# Side-chain edits in a nanobody against a cytokinin phosphoribohydrolase

The target was cytokinin riboside 5'-monophosphate phosphoribohydrolase from Alphaproteobacteria.

Target sequence: MDIKSLTIYCSSSNILDKKYYKLAREIGVFLSNQRITIIYGGGKVGLMGEISRSAIETGGKVIGVIPEFLNSKEIINYEISETIIVKDMSERKKKMYQLGDAFLILPGGSGTIEEATEIISWKLLNIHRKNIIIFNYCNFWDSLIKMYDEVKDENFANKNLQNICMNVETLKQFKILFQNEQN

Starting nanobody, numbered sequentially along the chain: QVQLVESGGGLAQAGGSLRLSCAASGRTIELYTMAWFRQPPGKEREFVAAGSASGSRTYYADSVKGRFTISRDNAKNTVYLQMNSLKPEDTAVYYCAARNGVPTDRPKSWDYWGQGTQVTVSS

Computed backbone of the complex, before any changes:
Amino acid sequence: MDIKSLTIYCSSSNILDKKYYKLAREIGVFLSNQRITIIYGGGKVGLMGEISRSAIETGGKVIGVIPEFLNSKEIINYEISETIIVKDMSERKKKMYQLGDAFLILPGGSGTIEEATEIISWKLLNIHRKNIIIFNYCNFWDSLIKMYDEVKDENFANKNLQNICMNVETLKQFKILFQNEQN
Amino acid sequence: QVQLVESGGGLAQAGGSLRLSCAASGRTIELYTMAWFRQPPGKEREFVAAGSASGSRTYYADSVKGRFTISRDNAKNTVYLQMNSLKPEDTAVYYCAARNGVPTDRPKSWDYWGQGTQVTVSS
């Protein structure tokens, strides 16, 4: 795919298995080398922190979006290219959606699930046609993917739901998505 | 997008072996979970085996577990089904399928299908 920006939804946890942080660093380096602007939640910890730091260290552009109630020294990453302060969580989600040409869903908790299901729902409603990438690293998102399979198979969504998301399991597969097959 | 063509079917005797191939074109199979389904005479299409896109996971129907092996060769863009210890009840049209998602035994969840290859196992 040929995009200028990618919105990333991911965990803010600092207590994950080291493999998740390694993946996050590799994604940050890759996207920066592709000249793709990273749009994310603006935090400095967890997978958010690893992606933003690795991208900045590689000379990439990173934009963070933070609601006012999370506007604190303990949360905000001041080392990124730009921080956008918004009124609330609703405006944060809207701004992150607007800035991204596509979406990447990395491992995360309930907030990541909320963000993912919202942009999937909007795509089902034809509000947007942006690509949605589910990075099913170490099978983390198996249950989410299977839940959407059930939604489709039981006809709670139209027949085109199965093309809503692009699933990858490895960094190599993720990189393939940015290759032009004609090149 | 992905075109799938099965080959390697034919006639076998009980206890024998066959190897099915599924050649893919249009896209690399590296992004796809690949599966084999079969349709016995007069029955619905049923799951046989699947392998995840990364190759890290394989799944088998109970009726073929220990006898059949799914494998892939990304360089040849091809998926295989090695069928050993064949039984008459393995007689079916075998279909290759692909999807971008987790492995599942539900035919409705698969996006791309081959035309099928006939396997016949005589007593």

All structures and binding outcomes here are computational predictions, and none was measured in an assay.

## CDR2 and CDR3 near the target's Asn167 and Glu169

The first mutant, with phenylalanine in place of the binder's Ser54 and glutamine in place of Asn100, was predicted to bind far less tightly than the starting design. Ser54 in CDR2 had hydrogen-bonded to target Glu169, and Asn100 in CDR3 to strand residue Asn167. Both replacements were larger and may have fitted poorly, but no reliable complex emerged to show this.

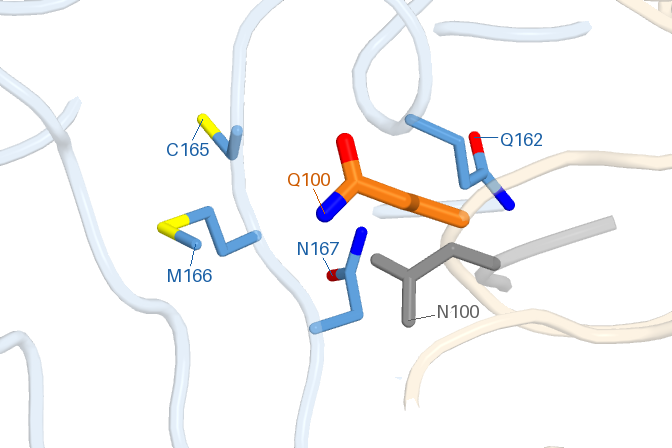
Glutamine in place of Asn100 near target Met166 and Asn167, with the old side chain gray, the new one orange and target residues blue. The close-ups each come from a single predicted structure, whose polar contacts are dashed; only those that persist from model to model count as bonds in the text.

Threonine in place of Ser54, with lysine in place of Arg57, greatly weakened predicted binding. Thr54 only grazed target Glu169. Arg57 had hydrogen-bonded to target Asn139 and formed a salt bridge with Asp142, and lysine kept neither bond, perhaps because it lacks arginine's reach and broad guanidinium group.

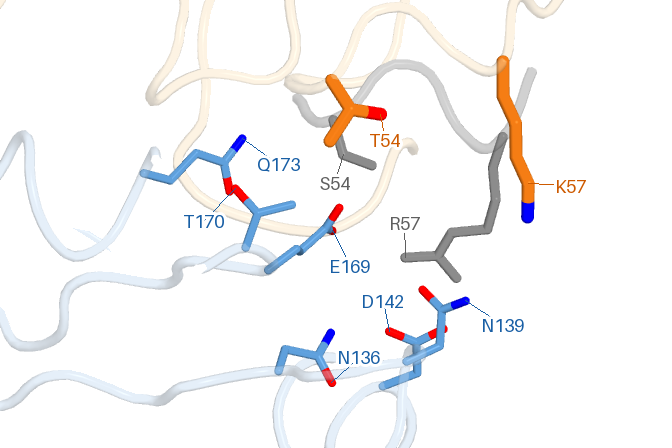
Threonine in place of Ser54 and lysine in place of Arg57, with target Asn139, Asp142 and Glu169.

Lysine in place of Ser54 and serine in place of Asp111 pushed computed binding sharply downward. The edits removed side chains that had hydrogen-bonded to target Glu169 and Gln162, respectively. Lysine might have been expected to pair with the glutamate, but the complex could not be modelled with confidence. The starting design remained the running best.

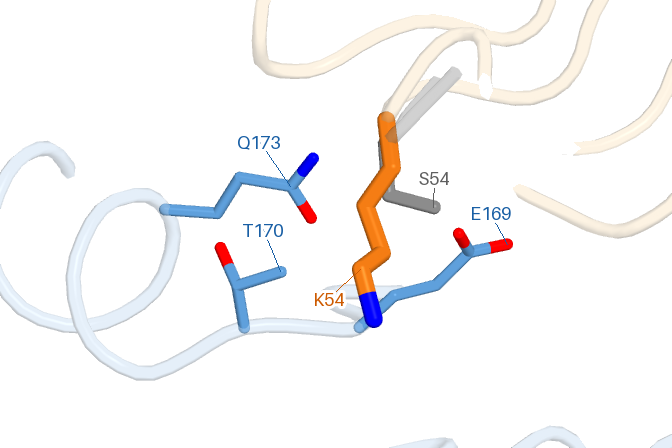
Lysine in place of Ser54, beside target Glu169, Thr170 and Gln173.

## CDR1 and CDR3 along the target's helices

With isoleucine in place of both Glu30 and Val102, the target was predicted to be bound better than by the running best. In CDR1, Ile30 gave up a salt bridge to target Lys172 but kept the backbone hydrogen bond to Gln173 and the contact with Ile176. In CDR3, Ile102 lay against target Asp142, Ile145 and Lys146 as valine had, and its extra carbon may have filled that surface more fully. Both edits were carried forward.

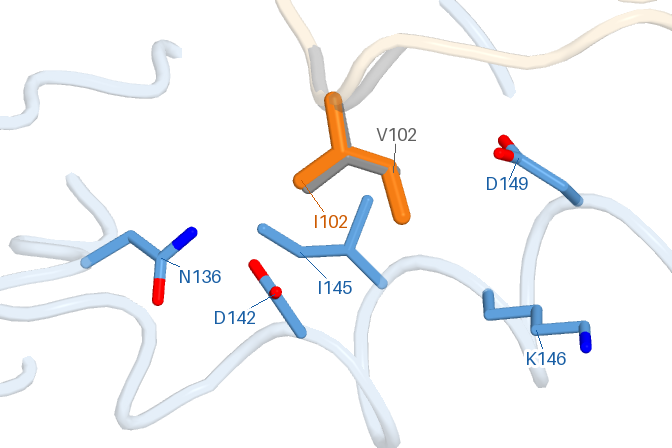
Isoleucine in place of Val102, with target Asp142, Ile145 and Lys146.

The next mutant had glutamate back in place of Ile30, valine in place of Met34 and leucine in place of Ser109, and was predicted to bind more tightly than the running best. Glu30 regained its salt bridge to target Lys172, while position 34 made no lasting target contact either way. Leu109 in CDR3 traded serine's hydrogen bond to target Asp153 for contact with Asp149 and Lys152, plausibly covering the carbon portions of those charged residues. The binder's Lys108 exchanged a hydrogen bond to target Lys152 for one to Asn155. All three edits were kept, though their contributions could not be separated.

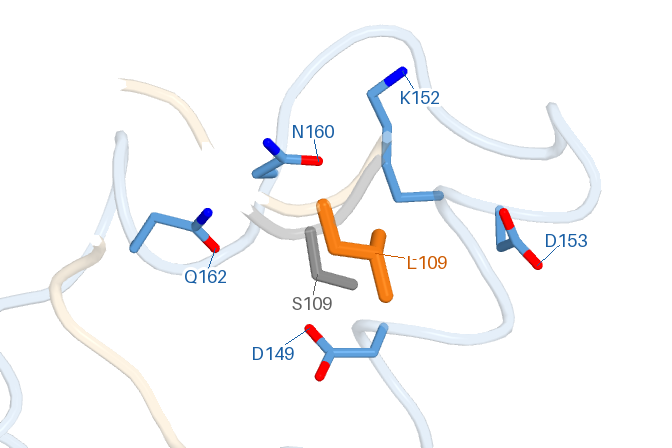
Leucine in place of Ser109, with target Asp149, Lys152 and Asp153.

## Polar contacts around the target's Gln162 and Glu169

Serine in place of Asn100 and valine in place of Asp111 left predicted binding essentially unchanged. Ser100 still hydrogen-bonded to the backbone of target Asn167, and its own backbone bonded to Gln162. Val111 lost aspartate's hydrogen bonds to target Asn160 and Gln162 but still rested against the latter, so those bonds appeared dispensable in this setting. Neither edit was adopted.

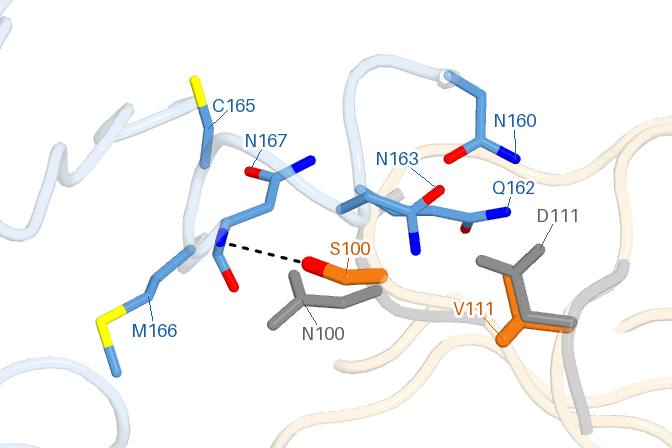
Serine in place of Asn100 and valine in place of Asp111, with target Asn160, Gln162 and Asn167.

Leucine in place of Ser52, with alanine in place of Ser54, drove modelled binding steeply downward. Position 52 remained at the fringe of target Glu169, and Ala54 lost serine's hydrogen bonds to it. The binder's Ala53 also lost its backbone bond to target Gln173, and Arg57 fitted less closely against Asn139, suggesting that CDR2 had shifted.

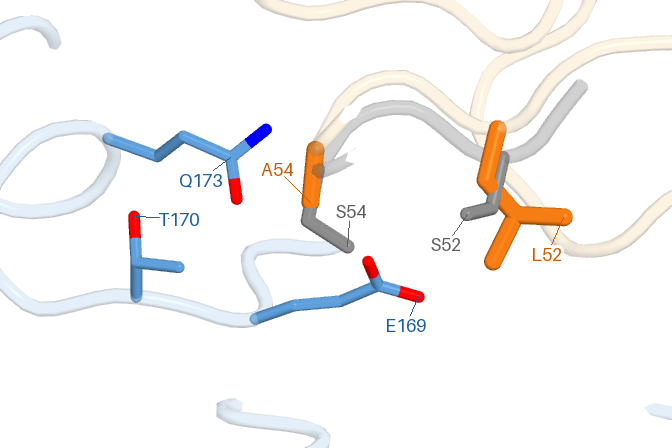
Leucine in place of Ser52 and alanine in place of Ser54, near target Glu169 and Gln173.

Following the introduction of isoleucine in place of Asn100 and phenylalanine in place of Leu109, the target was expected to be bound far worse than by the running best. Ile100 touched target Gln162 and Asn167 without the former hydrogen bonds. Phe109 contacted target Asp153 instead of Lys152, and the neighboring Lys108 lost its bonds to Asp153 and Asn155. Either the missing polar group or the rigid ring could have been responsible.

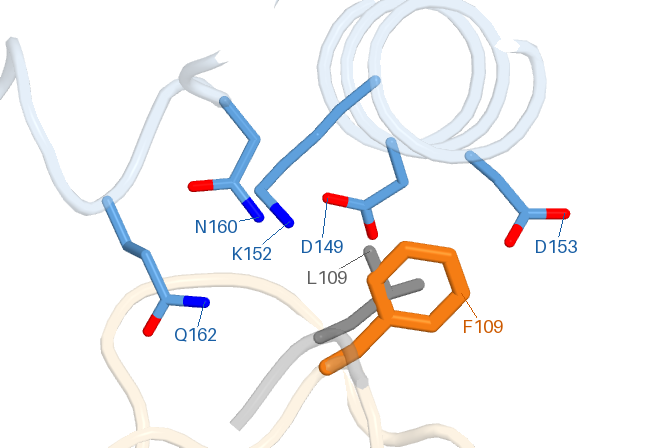
Phenylalanine in place of Leu109, with target Asp149, Lys152 and Asp153.

## Nonpolar contacts around the target's Ile145 and Ile176

The mutant with asparagine in place of both Ser52 and Ile102 was predicted to bind less tightly than the running best. Each asparagine added a hydrogen bond, Asn52 to target Glu169 and Asn102 to the backbone of Asp142. However, of isoleucine's three packing partners, Asn102 retained only Ile145. The new bonds may not have repaid the lost nonpolar contact and the cost of stripping water from two amides.

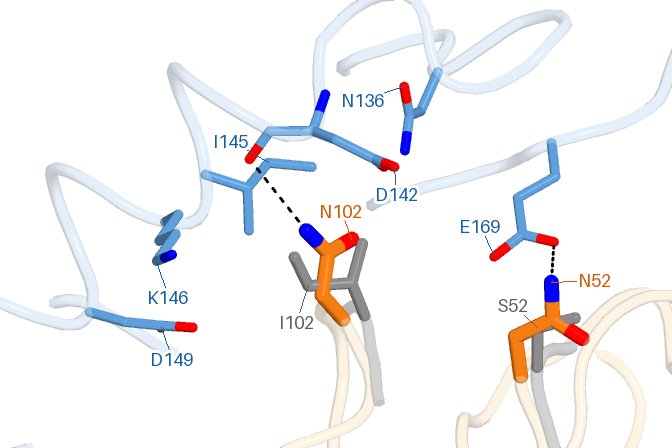
Asparagine in place of Ser52 and Ile102, with target Asp142, Ile145, Lys146 and Glu169.

Glycine in place of Glu30 and alanine in place of Ser56 weakened predicted binding. Gly30 kept the backbone bond to target Gln173 but had no side chain to reach Lys172 or Ile176, and Ala56 lost only a faint contact with Glu169. Since isoleucine had been accommodated at position 30, covering Ile176 may have mattered more than the charge.

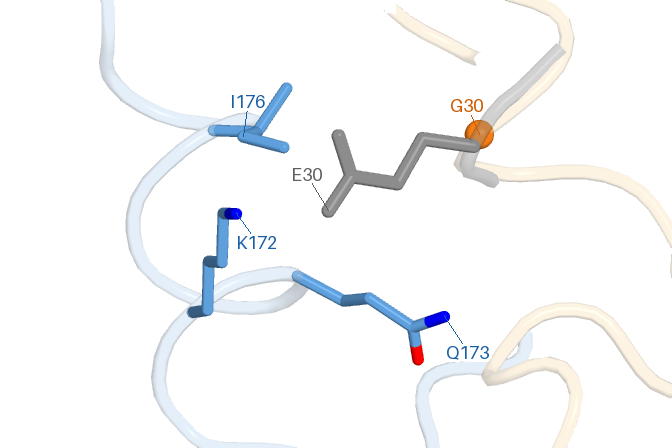
Glycine in place of Glu30, with target Lys172, Gln173 and Ile176.

Isoleucine in place of Gly101 and valine in place of Asp111 pushed computed binding far downward. Ile101 gained contact with target Ile145 and Asn167, but the adjacent Asn100 lost its contact with Met166 and its bond to the Asn167 backbone. Val111 again lacked aspartate's hydrogen bonds. Because it had been tolerated earlier alongside Ser100, crowding of CDR3 by Ile101 was the likelier cause.

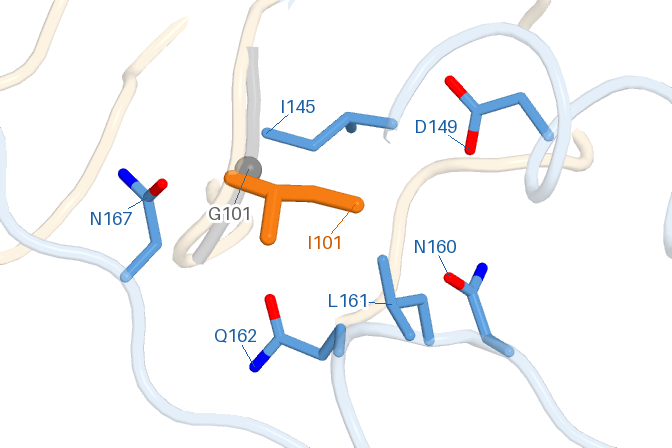
Isoleucine in place of Gly101, near target Ile145, Gln162 and Asn167.

With tryptophan in place of both Leu31 and Ile102, the target was predicted to be bound much worse than by the running best. Leu31 in CDR1 had nestled against target Gln173, Ile176 and Leu177, and Ile102 against the helix bearing Ile145. One or both sites may have lacked room for an indole ring, although no dependable binding arrangement was found.

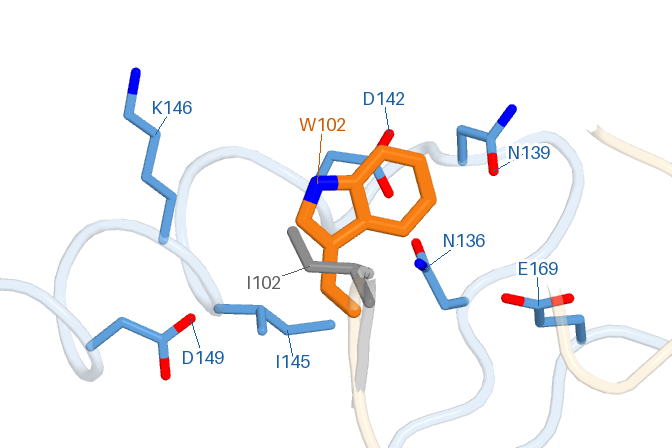
Tryptophan in place of Ile102, near target Asp142, Ile145 and Lys146.

## CDR2 and CDR3 opposite the target's acidic residues

The mutant with glycine in place of both Ala53 and Ser54 was predicted to bind about as tightly as the running best, and was not retained. The hydrogen bonds from these positions to target Gln173 and Glu169 disappeared, but the binder's Ser52 formed one to Glu169. Ser54 was therefore not indispensable, possibly because a more flexible loop let its neighbor take over.

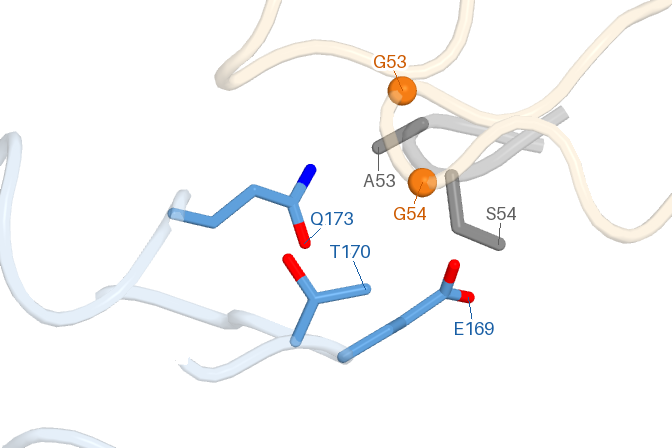
Glycine in place of Ala53 and Ser54, with target Glu169, Thr170 and Gln173.

Lysine in place of Arg57 and histidine in place of Ile102 weakened modelled binding substantially. His102 kept isoleucine's packing partners and added a hydrogen bond to target Asp142. Lys57, however, again lost the bonds to Asn139 and Asp142, and the binder's Ser54 loosened against Glu169. The contacts pointed toward the lysine, without clearing the histidine.

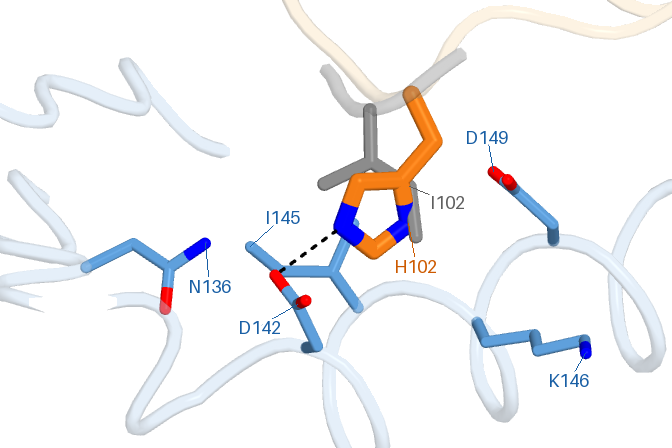
Histidine in place of Ile102, with target Asp142, Ile145 and Lys146.

Lysine in place of both Arg27 and Arg57, with phenylalanine in place of Arg106, moved predicted binding downward. Position 27 in CDR1 stayed in marginal contact with target Glu181, and Lys57 touched Asn139 without restoring arginine's bonds. Phe106 in CDR3 gave up salt bridges to target Glu150 and Asp153, an acidic pair that presumably offered little to an uncharged ring.

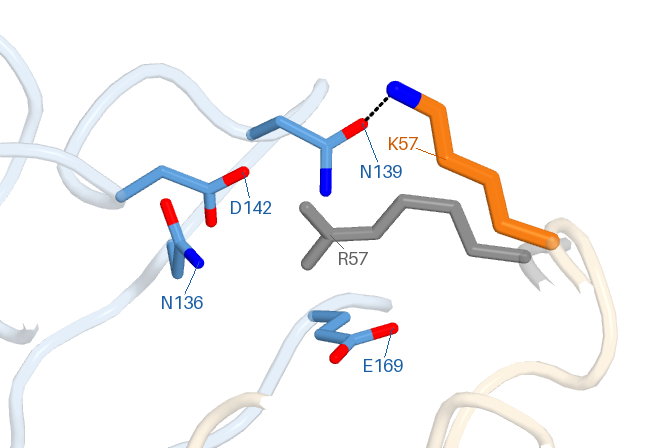
Lysine in place of Arg57, with target Asn139, Asp142 and Glu169.

With glycine in place of Ala53 and tyrosine in place of Trp110, the target was expected to be bound better than by the running best. The contacts did not explain this. Gly53 lost the backbone bond to target Gln173, Ser54 loosened against Glu169, and position 110 in CDR3 had no persistent target contact before or after. Both edits were carried forward.

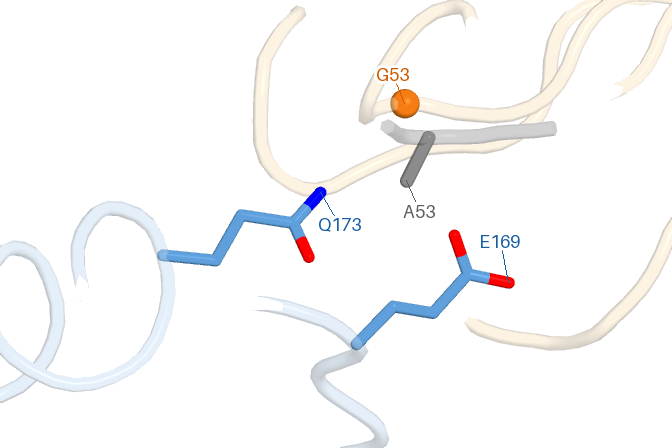
Glycine in place of Ala53, near target Glu169 and Gln173.

The mutant with serine in place of Gly101 and lysine in place of Arg106 was predicted to bind more tightly than the running best. Ser101 settled against target Gln162, apparently small enough to fit where isoleucine had disturbed the loop. Lys106 lost the salt bridge to target Glu150 but, unlike phenylalanine, kept the one to Asp153. Both edits were kept, and neither could be credited alone.

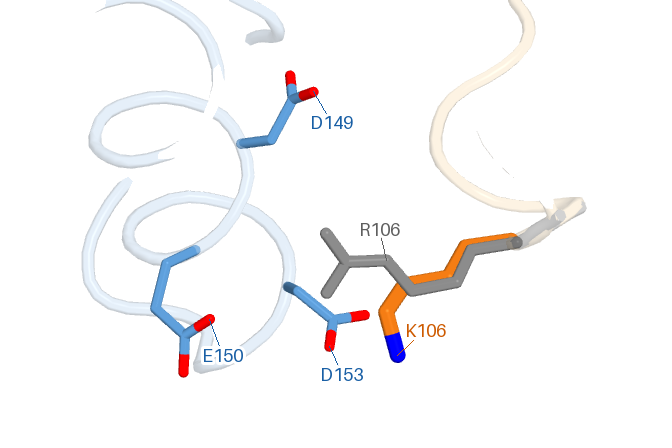
Lysine in place of Arg106, with target Glu150 and Asp153.

## The interface as a whole

This last mutant was the best overall, with a confidently modelled interface and far stronger predicted binding than the starting design. It differed from the start by Val34, Gly53, Ser101, Ile102, Lys106, Leu109 and Tyr110.

Final nanobody: QVQLVESGGGLAQAGGSLRLSCAASGRTIELYTVAWFRQPPGKEREFVAAGSGSGSRTYYADSVKGRFTISRDNAKNTVYLQMNSLKPEDTAVYYCAARNSIPTDKPKLYDYWGQGTQVTVSS

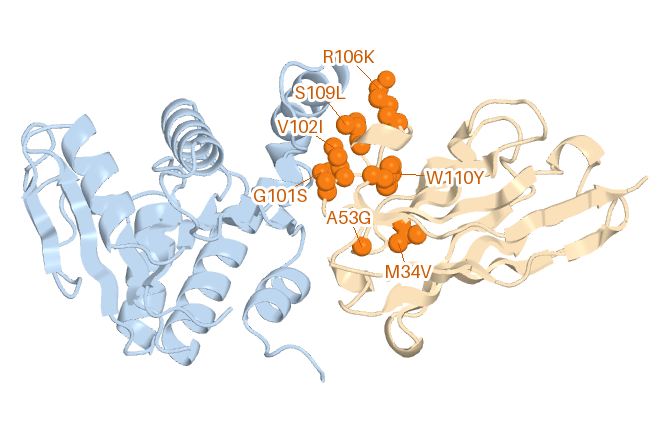
The final complex, with the target pale blue, the binder pale orange and side chains that differ from the start as orange spheres.

Edits were always tested in combination, so preferences at single positions remain inferences. The predictions favored medium-sized aliphatic side chains at three binder positions: Leu31 against target Ile176 and Leu177, Ile102 against Ile145 and Lys146, and Leu109 against Asp149 and Lys152. They also favored positive charge opposite the target's acids, with Arg57 facing Asp142 and Glu169, Lys106 and Lys108 facing Asp153, and the never-edited Arg99 facing Asp149.

Elsewhere, the favored binders had a side chain at position 30 that covered target Ile176, and a small hydrogen-bonding residue at 100 for the Asn167 backbone. They had glycine or serine at 101, and serine at 54 near target Glu169, or glycine when paired with Gly53.

The predictions disfavored mutants with lysine at 57, larger residues at 54, isoleucine at 100 or 101, aromatic rings at 31, 102, 106 or 109, or a polar residue at 102, even one that added a hydrogen bond.